Q: Which surface does this antibody Fv cover on its target, the BRCT domain of Protochlamydia amoebophila DNA ligase?

Target: FTNHAFQGKIFVLTGSLEHYTRQSAASLIKERGGKVSDSVSRKTNYVVAGAEPGSKLDKARTLGIPVLNEKEFISLCH

Starting binder: VH: EVTLKESGPALVKPTQTLTLTCTFSGFPLDSDDIGLGWIRQPPGKALEWLANIYWDDDKFYNPSLKNRLTISKDTSKNQVVLTMTNMDPVDTATYYCARSGSYLSSVWGQGTMVTVSS VL: DIQMTQSPSSLSASVGDRVTITCLASEDINLYLAWYQQKPGKAPKLLIYAARNLQSGVPSRFSGSGSGTDYTLTISSLQPEDFATYYCQQGDWTRSTFGGGTKVEIK

Predicted complex (target, then binder):
């Protein structure tokens, strides 16, 4: 890994992931230079959606923001 | 329902300034994340993005046309205005207004054809 | 500046055929790609956003795939109403680039 893989990238986490807590997923992002936001905005680069994602998924669709499942998110971490 | 309507002159002479207005309804341009933009299409050619404007008055322009474009908004009238200076026959195109998100243009107006000729 | 190379520029196909259209980006665009359908005399219509996600109301025969620099729009069984020109768009909220378009003709 590089400490800069997510440099300048803003993530939003929503729903429940299978193998990671929200806190541990956020740590993976921050360790790679990324940021985590509580809300989806036009500046959001990725939404990571687990089970039962709420209104954040709808906003991601309206803005056209890529929505990643857990497997896709972990793949980006490598 | 969300609608967008372009208005402006159908014919412009070379060197003149084009002013196009997009009137929108069915959504407010007061959401931090939704913008309006302009895209043009010369007859028989591909789409070309021109400019976007957002609620916080952030403005973004196609770098190749930046010196010729100005975008502004009047949210009290639900309007976005594009001004393009020094028009040339190669600028003949259909001009579209579109609602823009982060990575897409979700709703488009019907377009307005602008011909640039003497 | 990111260049989008869309291919083919045109194709002919029969109703029921599987059609694929490709966009190649000059650098990794991280799924920041949308697909549009445009019929003659009409404005473009959004089909696919974020490379893979079907827009609401779009028939399920349309799908998007790809990652990195290589992206594909697939029509699994071409219908008469799919006669149109298709465009990809990459970009973010600050700027955007369209591909050159693919005209799909029946027969």
């Amino acid at each position: 890994f590089t400490n800069h893989a997510f440099q300048g990238k803003i993530f939003v986490l929503t729903g429940s992931l299978e193998h990671y807590t929200r806190q541990s997923a956020a740590s993976l992002i921050k360790e790679r230079g990324g940021k985590v936001s509580d809300s989806v905005s036009r500046k959001t680069n990725y939404v990571v959606a687990g089970a039962e994602p709420g209104s954040k998924l709808d906003k991601a669709r309206t803005l056209g923001i890529p929505v990643l499942n857990e497997k896709e998110f972990i793949s980006l971490c490598h | 329902e969300v609608t967008l309507k372009e208005s402006g002159p159908a014919l412009v002479k070379p060197t003149q300034t084009l002013t196009l207005t997009c009137t929108f309804s069915g959504f407010p341009l007061d959401s931090d994340d939704i913008g309006l933009g302009w895209i043009r299409q010369p007859p028989g050619k591909a789409l070309e993005w021109l400019a976007n404007i957002y609620w916080d008055d952030d403005k973004f322009y196609n770098p190749s046309l930046k010196n010729r474009l100005t975008i502004s908004k009047d949210t009290s009238k639900n309007q976005v205005v594009l001004t393009m200076t020094n028009m040339d026959p190669v600028d003949t195109a259909t001009y579209y207004c579109a609602r823009s998100g982060s990575y897409l243009s979700s709703v488009w107006g019907q377009g307005t054809m602008v011909t640039v000729s003497s | 500046d990111i260049q989008m190379t869309q291919s083919p520029s045109s194709l002919s196909a029969s109703v029921g055929d599987r059609v694929t259209i490709t966009c190649l980006a000059s650098e990794d665009i991280n799924l920041y790609l949308a697909w549009y359908q445009q019929k003659p005399g009409k404005a473009p219509k959004l089909l696919i956003y974020a490379a893979r996600n079907l827009q609401s109301g779009v028939p399920s025969r349309f799908s998007g795939s790809g990652s990195g620099t290589d992206y594909t729009l697939t029509i699994s069984s071409l219908q008469p109403e799919d006669f149109a020109t298709y465009y990809c768009q990459q970009g973010d909220w600050t700027r955007s680039t369209f591909g050159g378009g693919t005209k799909v003709e029946i027969k």

A: It covers the target's loops around Arg42 and Pro66, and the helix ending at Leu63. HC and LC mark the binder's heavy and light chains, numbered sequentially; unmarked residues are the target's. All structures and binding outcomes here are computed predictions, not laboratory measurements.

Q: Is HC Gly101 to Leu, in CDR-H3, a favourable edit?

A: Yes, it is predicted to be favourable, and this design becomes the reference, the best so far and the base for further edits. Glycine only grazes Leu63, whereas leucine packs against it, probably burying more hydrophobic surface. Nearby, HC Tyr103 gains a hydrogen bond to Gly64's backbone, while HC Ser102 loses its bonds to Arg42 and Leu63.

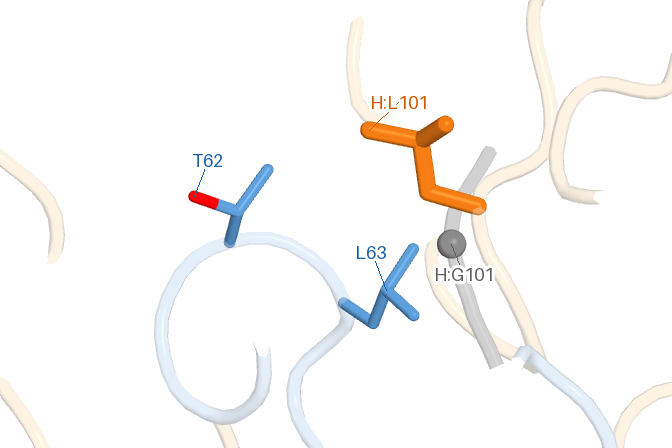
HC Gly101 to Leu beside Thr62 and Leu63, with the old residue gray, the new orange and the target blue. In every panel, a dashed line is a polar contact in that particular model; the text counts only contacts that most of the models share.

Q: After HC Asp33 to Tyr, in CDR-H1, does the binder attach better?

A: No, it is predicted to attach far less well. Aspartate touches Ser41 and Leu63, hydrogen-bonds to Arg42's backbone and forms a salt bridge with Lys59. Tyrosine merely rests against Lys59 and Leu63, so losing the hold on the Arg42 loop may be the cost.

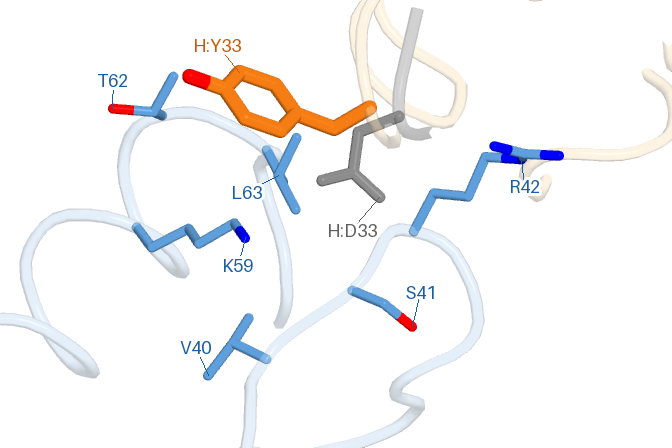
HC Asp33 to Tyr, with Ser41, Arg42, Lys59 and Leu63.

Q: Does LC Tyr32 to Arg, in CDR-L1, improve or worsen binding?

A: It greatly improves predicted binding and gives the new reference. Arginine keeps the bond to Thr44's backbone and the packing against Pro66 but lets go of Asn45, while HC Ser102 regains its bond to Arg42's backbone. These contacts do not fully explain so large a gain.

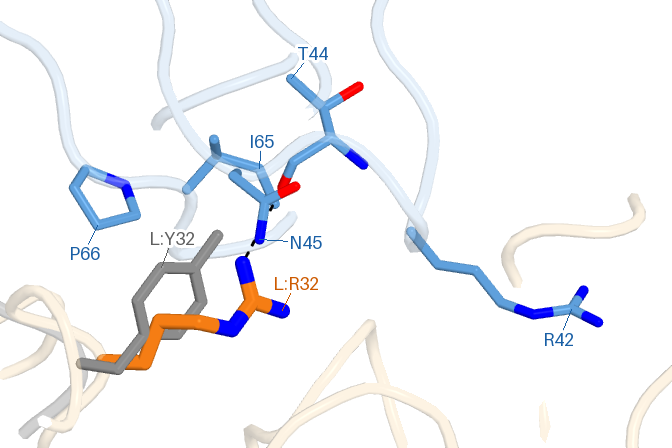
LC Tyr32 to Arg, with Thr44, Asn45 and Pro66.

Q: Is HC Asp33 to Asn favourable?

A: It is neutral in the prediction, so the reference keeps aspartate. The amide preserves the contacts with Ser41, Leu63 and Arg42's backbone. Only the Lys59 salt bridge goes, suggesting that the charge is dispensable.

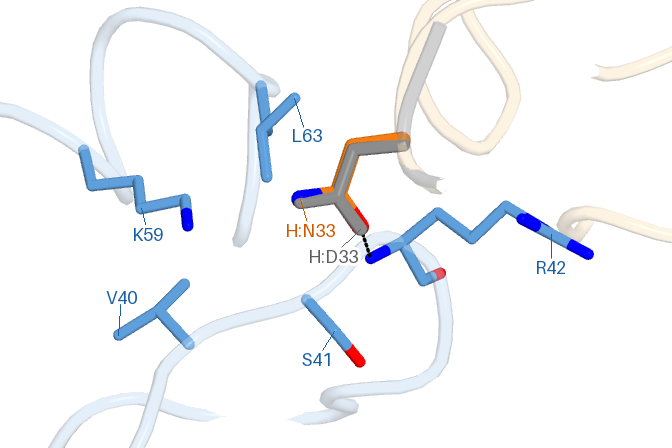
HC Asp33 to Asn, with Ser41, Arg42 and Lys59.

Q: With LC Leu31 to Lys, in CDR-L1, does it attach better?

A: No, modelled attachment is weaker. Both side chains lie against Pro66, so the contacts leave this unexplained, though a hydrophobic group may suit the proline ring better.

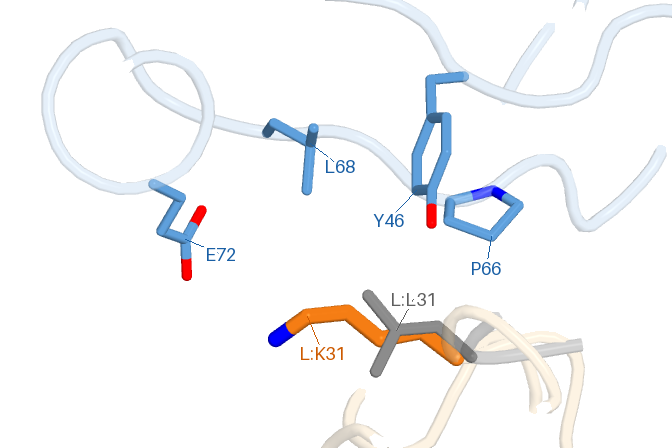
LC Leu31 to Lys, with Tyr46, Pro66 and Leu68.

Q: Does LC Tyr49 to His, in the framework, improve or worsen binding?

A: Neither; predicted binding is about the same, and the reference stands. Both rings meet Gly64. Histidine trades packing against Arg61 for a hydrogen bond to its backbone, apparently an even exchange.

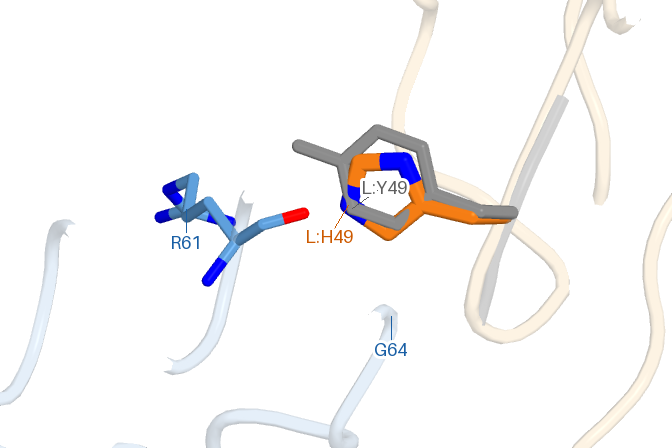
LC Tyr49 to His, with Arg61 and Gly64.

Q: Is HC Leu104 to Ile, in CDR-H3, favourable?

A: It is computed to be neutral and is not kept. Leucine packs against Gly64, while isoleucine only brushes Thr62 through Gly64, and HC Ser102 loses its Arg42 bond. Close packing here seems to matter little.

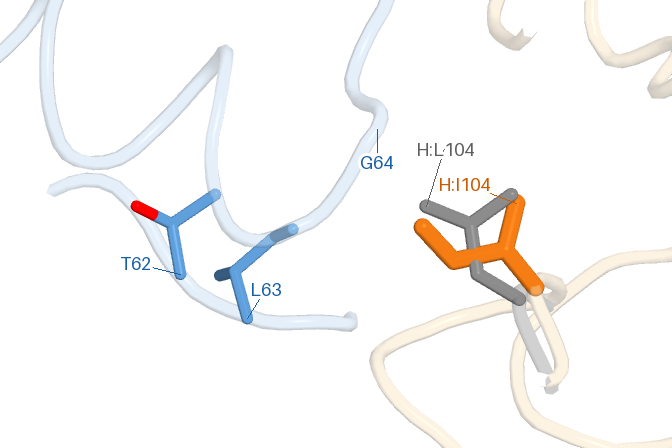
HC Leu104 to Ile, with Thr62, Leu63 and Gly64.

Q: After HC Ser102 to Trp, in CDR-H3, does it attach better?

A: No, it is expected to attach far less well. Serine nestles against Arg42 and Leu63 and bonds to Arg42's backbone. Tryptophan cannot be placed reliably, so its contacts are unknown; it may simply be too large.

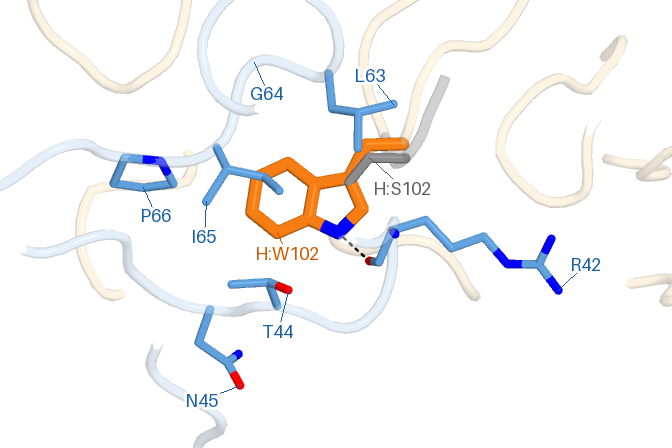
HC Ser102 to Trp, with Arg42, Thr44 and Leu63.

Q: Does HC Ser102 to Tyr improve or worsen binding?

A: It greatly worsens predicted binding. Tyrosine keeps serine's packing, reaches Ile65 and bonds to the backbone of Thr44 instead of Arg42. LC Arg32 loses its own Thr44 bond and HC Tyr103 its Gly64 packing, so the ring seems to gain contacts at its neighbours' expense.

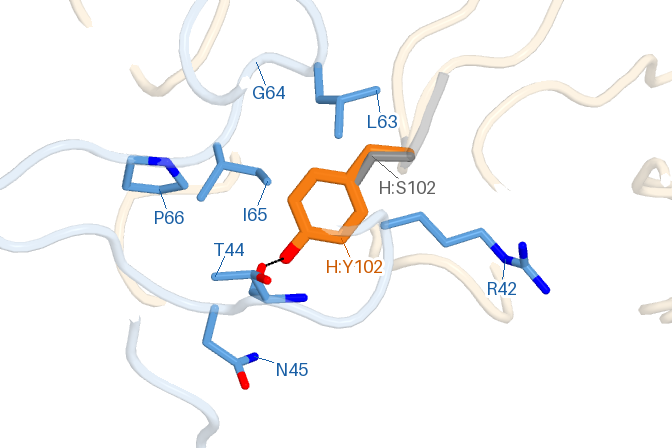
HC Ser102 to Tyr, with Arg42, Thr44 and Ile65.

Q: Is HC Tyr103 to Arg, in CDR-H3, together with LC Arg32 to Ser favourable?

A: No, the pair is predicted to be unfavourable. HC Arg103 touches Gly64 and Ile65 and bonds to Thr44's backbone instead of Gly64's. The short LC Ser32 loses the Thr44 bond and scarcely reaches Pro66. Neither edit can be blamed alone.

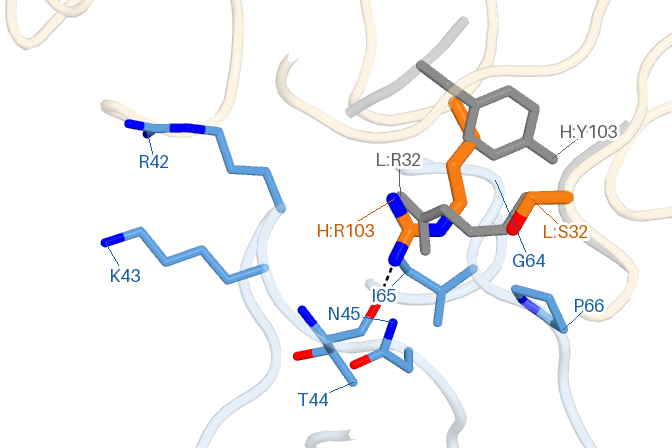
HC Tyr103 to Arg and LC Arg32 to Ser, with Thr44, Gly64 and Pro66.

Q: After HC Asp32 to Ser, in CDR-H1, does it attach better?

A: No, modelled attachment is about as before, and the reference stays. Both residues bond to Arg42 through their own backbone, which probably makes the side chain less important. LC Tyr49 also loses contact with Arg61.

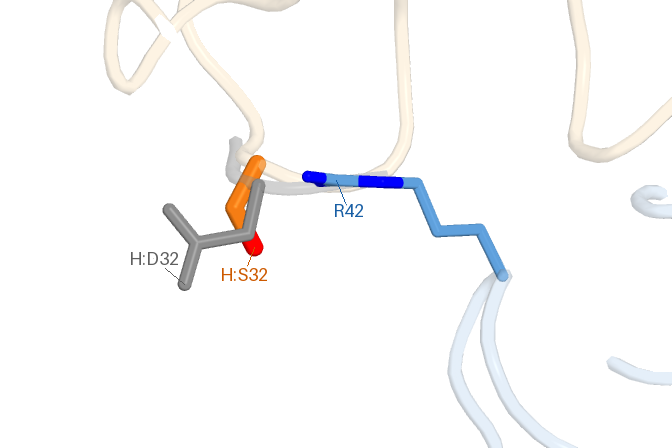
HC Asp32 to Ser, with Arg42.

Q: Does HC Tyr103 to Thr improve or worsen binding?

A: It worsens predicted binding. Tyrosine packs against Gly64 and bonds to its backbone, whereas threonine makes no lasting contact. HC Ser102 also slips off Leu63, and LC Tyr49 off Arg61. A broad ring plausibly covers the exposed backbone at a glycine better.

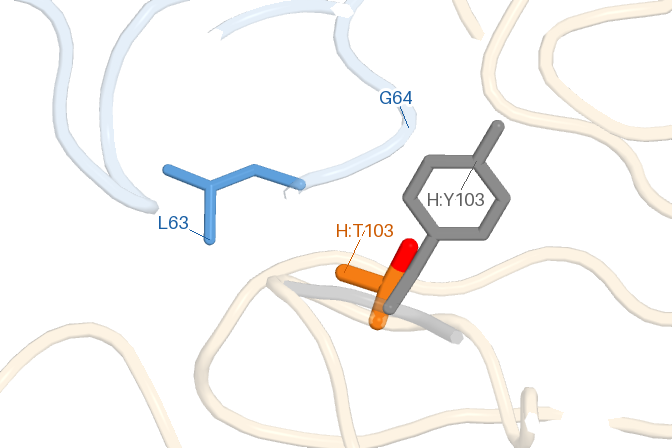
HC Tyr103 to Thr, with Leu63 and Gly64.

Q: Is HC Ser102 to Asp favourable?

A: No, it is predicted to be highly unfavourable. Aspartate still touches Arg42 but forms no salt bridge, and loses the backbone bond and Leu63 contact. Unlike serine's hydroxyl, its carboxylate cannot donate a hydrogen bond, which may matter here.

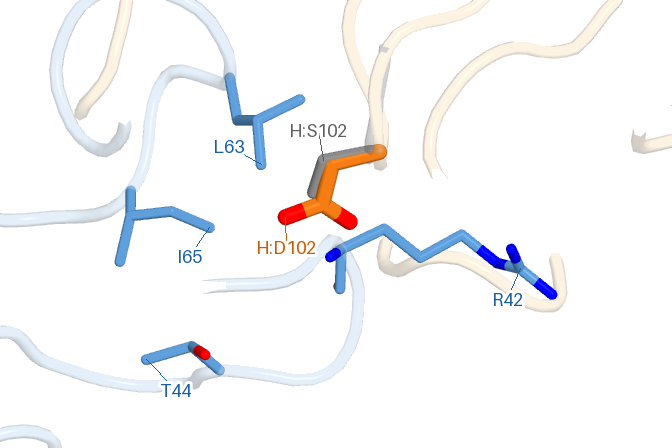
HC Ser102 to Asp, with Arg42 and Leu63.

Q: With HC Tyr103 to Asn and LC Arg32 to Ser, does it attach better?

A: No, computed attachment is far weaker. HC Asn103 only skims Gly64, and LC Ser32 only Pro66. Their bonds to the target backbone vanish, and neighbours lose packing against Arg61, Leu63 and Gly64. Shortening both side chains seems to loosen the whole patch.

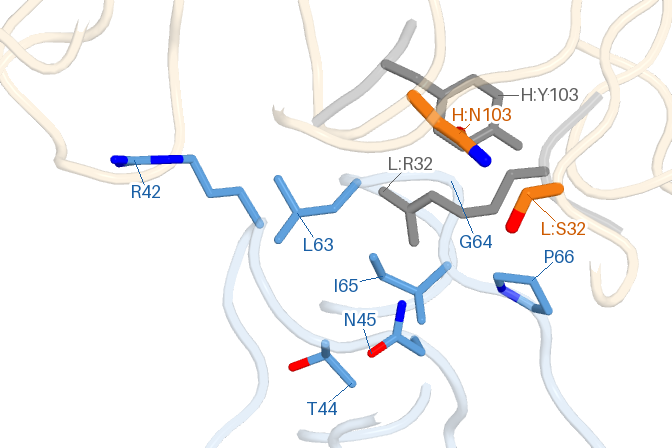
HC Tyr103 to Asn and LC Arg32 to Ser, with Thr44, Gly64 and Pro66.

Q: Does LC Ala50 to Ser, in CDR-L2, improve or worsen binding?

A: It worsens modelled binding. Serine keeps the Pro66 contact and adds a bond to Gly64's backbone. However, HC Tyr103 loses its Gly64 packing, and HC Ser102 its Arg42 bond and Leu63 contact, suggesting that the hydroxyl disturbs CDR-H3.

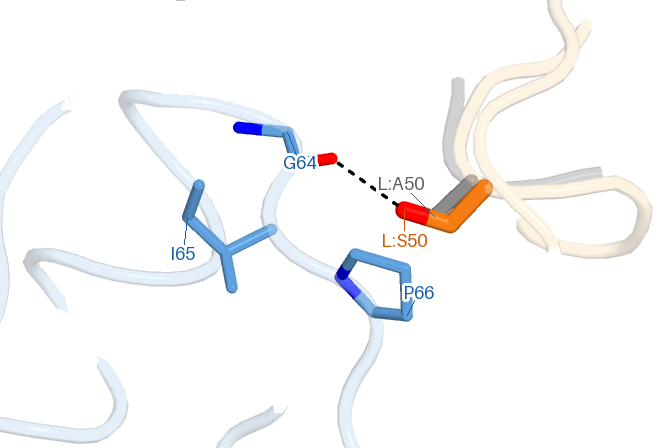
LC Ala50 to Ser, with Gly64 and Pro66.

Q: Is HC Ser102 to Ile favourable?

A: No, it is predicted to be unfavourable, though less so than the other replacements here. Isoleucine keeps the Arg42 and Leu63 packing and adds Ile65, but loses the backbone bond. Extra hydrophobic contact apparently cannot replace a small hydroxyl side chain.

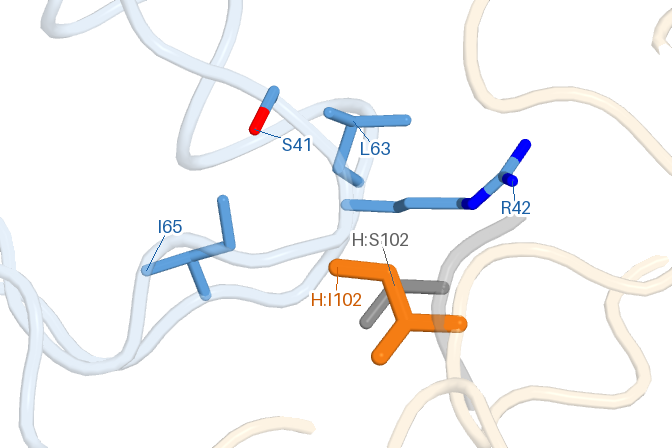
HC Ser102 to Ile, with Arg42, Leu63 and Ile65.

Q: After HC Tyr54 to Trp and HC Trp55 to Asp, in CDR-H2, does it attach better?

A: Yes, it is predicted to attach better and becomes the reference. HC Trp54 lies against Arg42 as tyrosine does, and HC Asp55 forms a salt bridge with it where tryptophan has no stable contact. LC Arg32 gains a bond to Arg42's backbone, while HC Asp58 loses its Arg42 bridge and CDR-H3 some packing against Leu63 and Gly64. A large ring and a carboxylate both suit arginine, but their contributions cannot be separated.

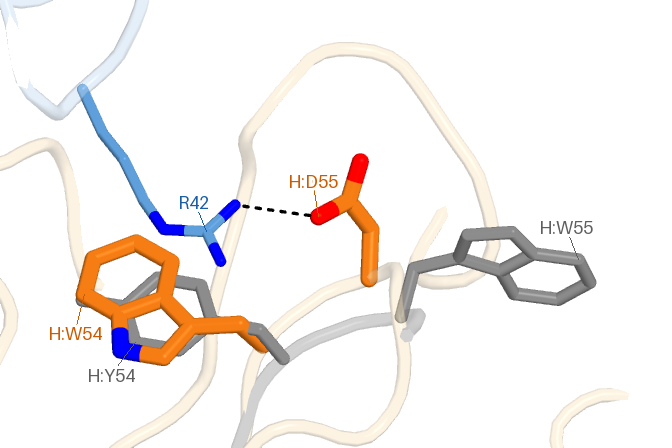
HC Tyr54 to Trp and HC Trp55 to Asp, with Arg42.

Q: Which design is best overall?

A: The one carrying HC Trp54, HC Asp55, HC Leu101 and LC Arg32. It is predicted to bind far better than the start, with a confidently modelled interface.

Its sequence: VH: EVTLKESGPALVKPTQTLTLTCTFSGFPLDSDDIGLGWIRQPPGKALEWLANIWDDDDKFYNPSLKNRLTISKDTSKNQVVLTMTNMDPVDTATYYCARSLSYLSSVWGQGTMVTVSS VL: DIQMTQSPSSLSASVGDRVTITCLASEDINLRLAWYQQKPGKAPKLLIYAARNLQSGVPSRFSGSGSGTDYTLTISSLQPEDFATYYCQQGDWTRSTFGGGTKVEIK

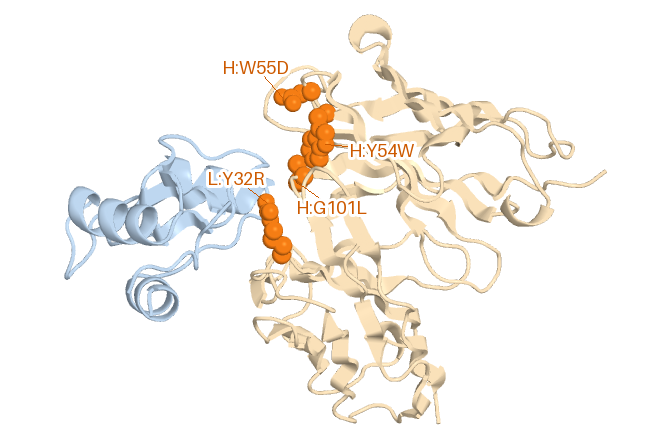
The final complex, with the target pale blue, the binder pale orange and the changed side chains as orange spheres.

Q: What does this target want from a binder?

A: The predictions favour surrounding Arg42 with aromatic rings (HC Trp54, LC Trp93) and carboxylates (HC Asp55, HC Asp56), and covering Leu63 with HC Leu101 and Pro66 with nonpolar LC Leu31 and LC Ala50. They also favour hydrogen bonds to the target's loop backbone: small HC Ser102 at Arg42, aromatic HC Tyr103 at Gly64 and long LC Arg32 at Thr44. HC position 33 accepts aspartate or asparagine.

They disfavour bulk or negative charge at HC 102, tyrosine at HC 33, shortening HC Tyr103, and lysine at LC 31 or serine at LC 50. A new hydrogen bond appears to be a poor bargain when it costs neighbouring residues their contacts.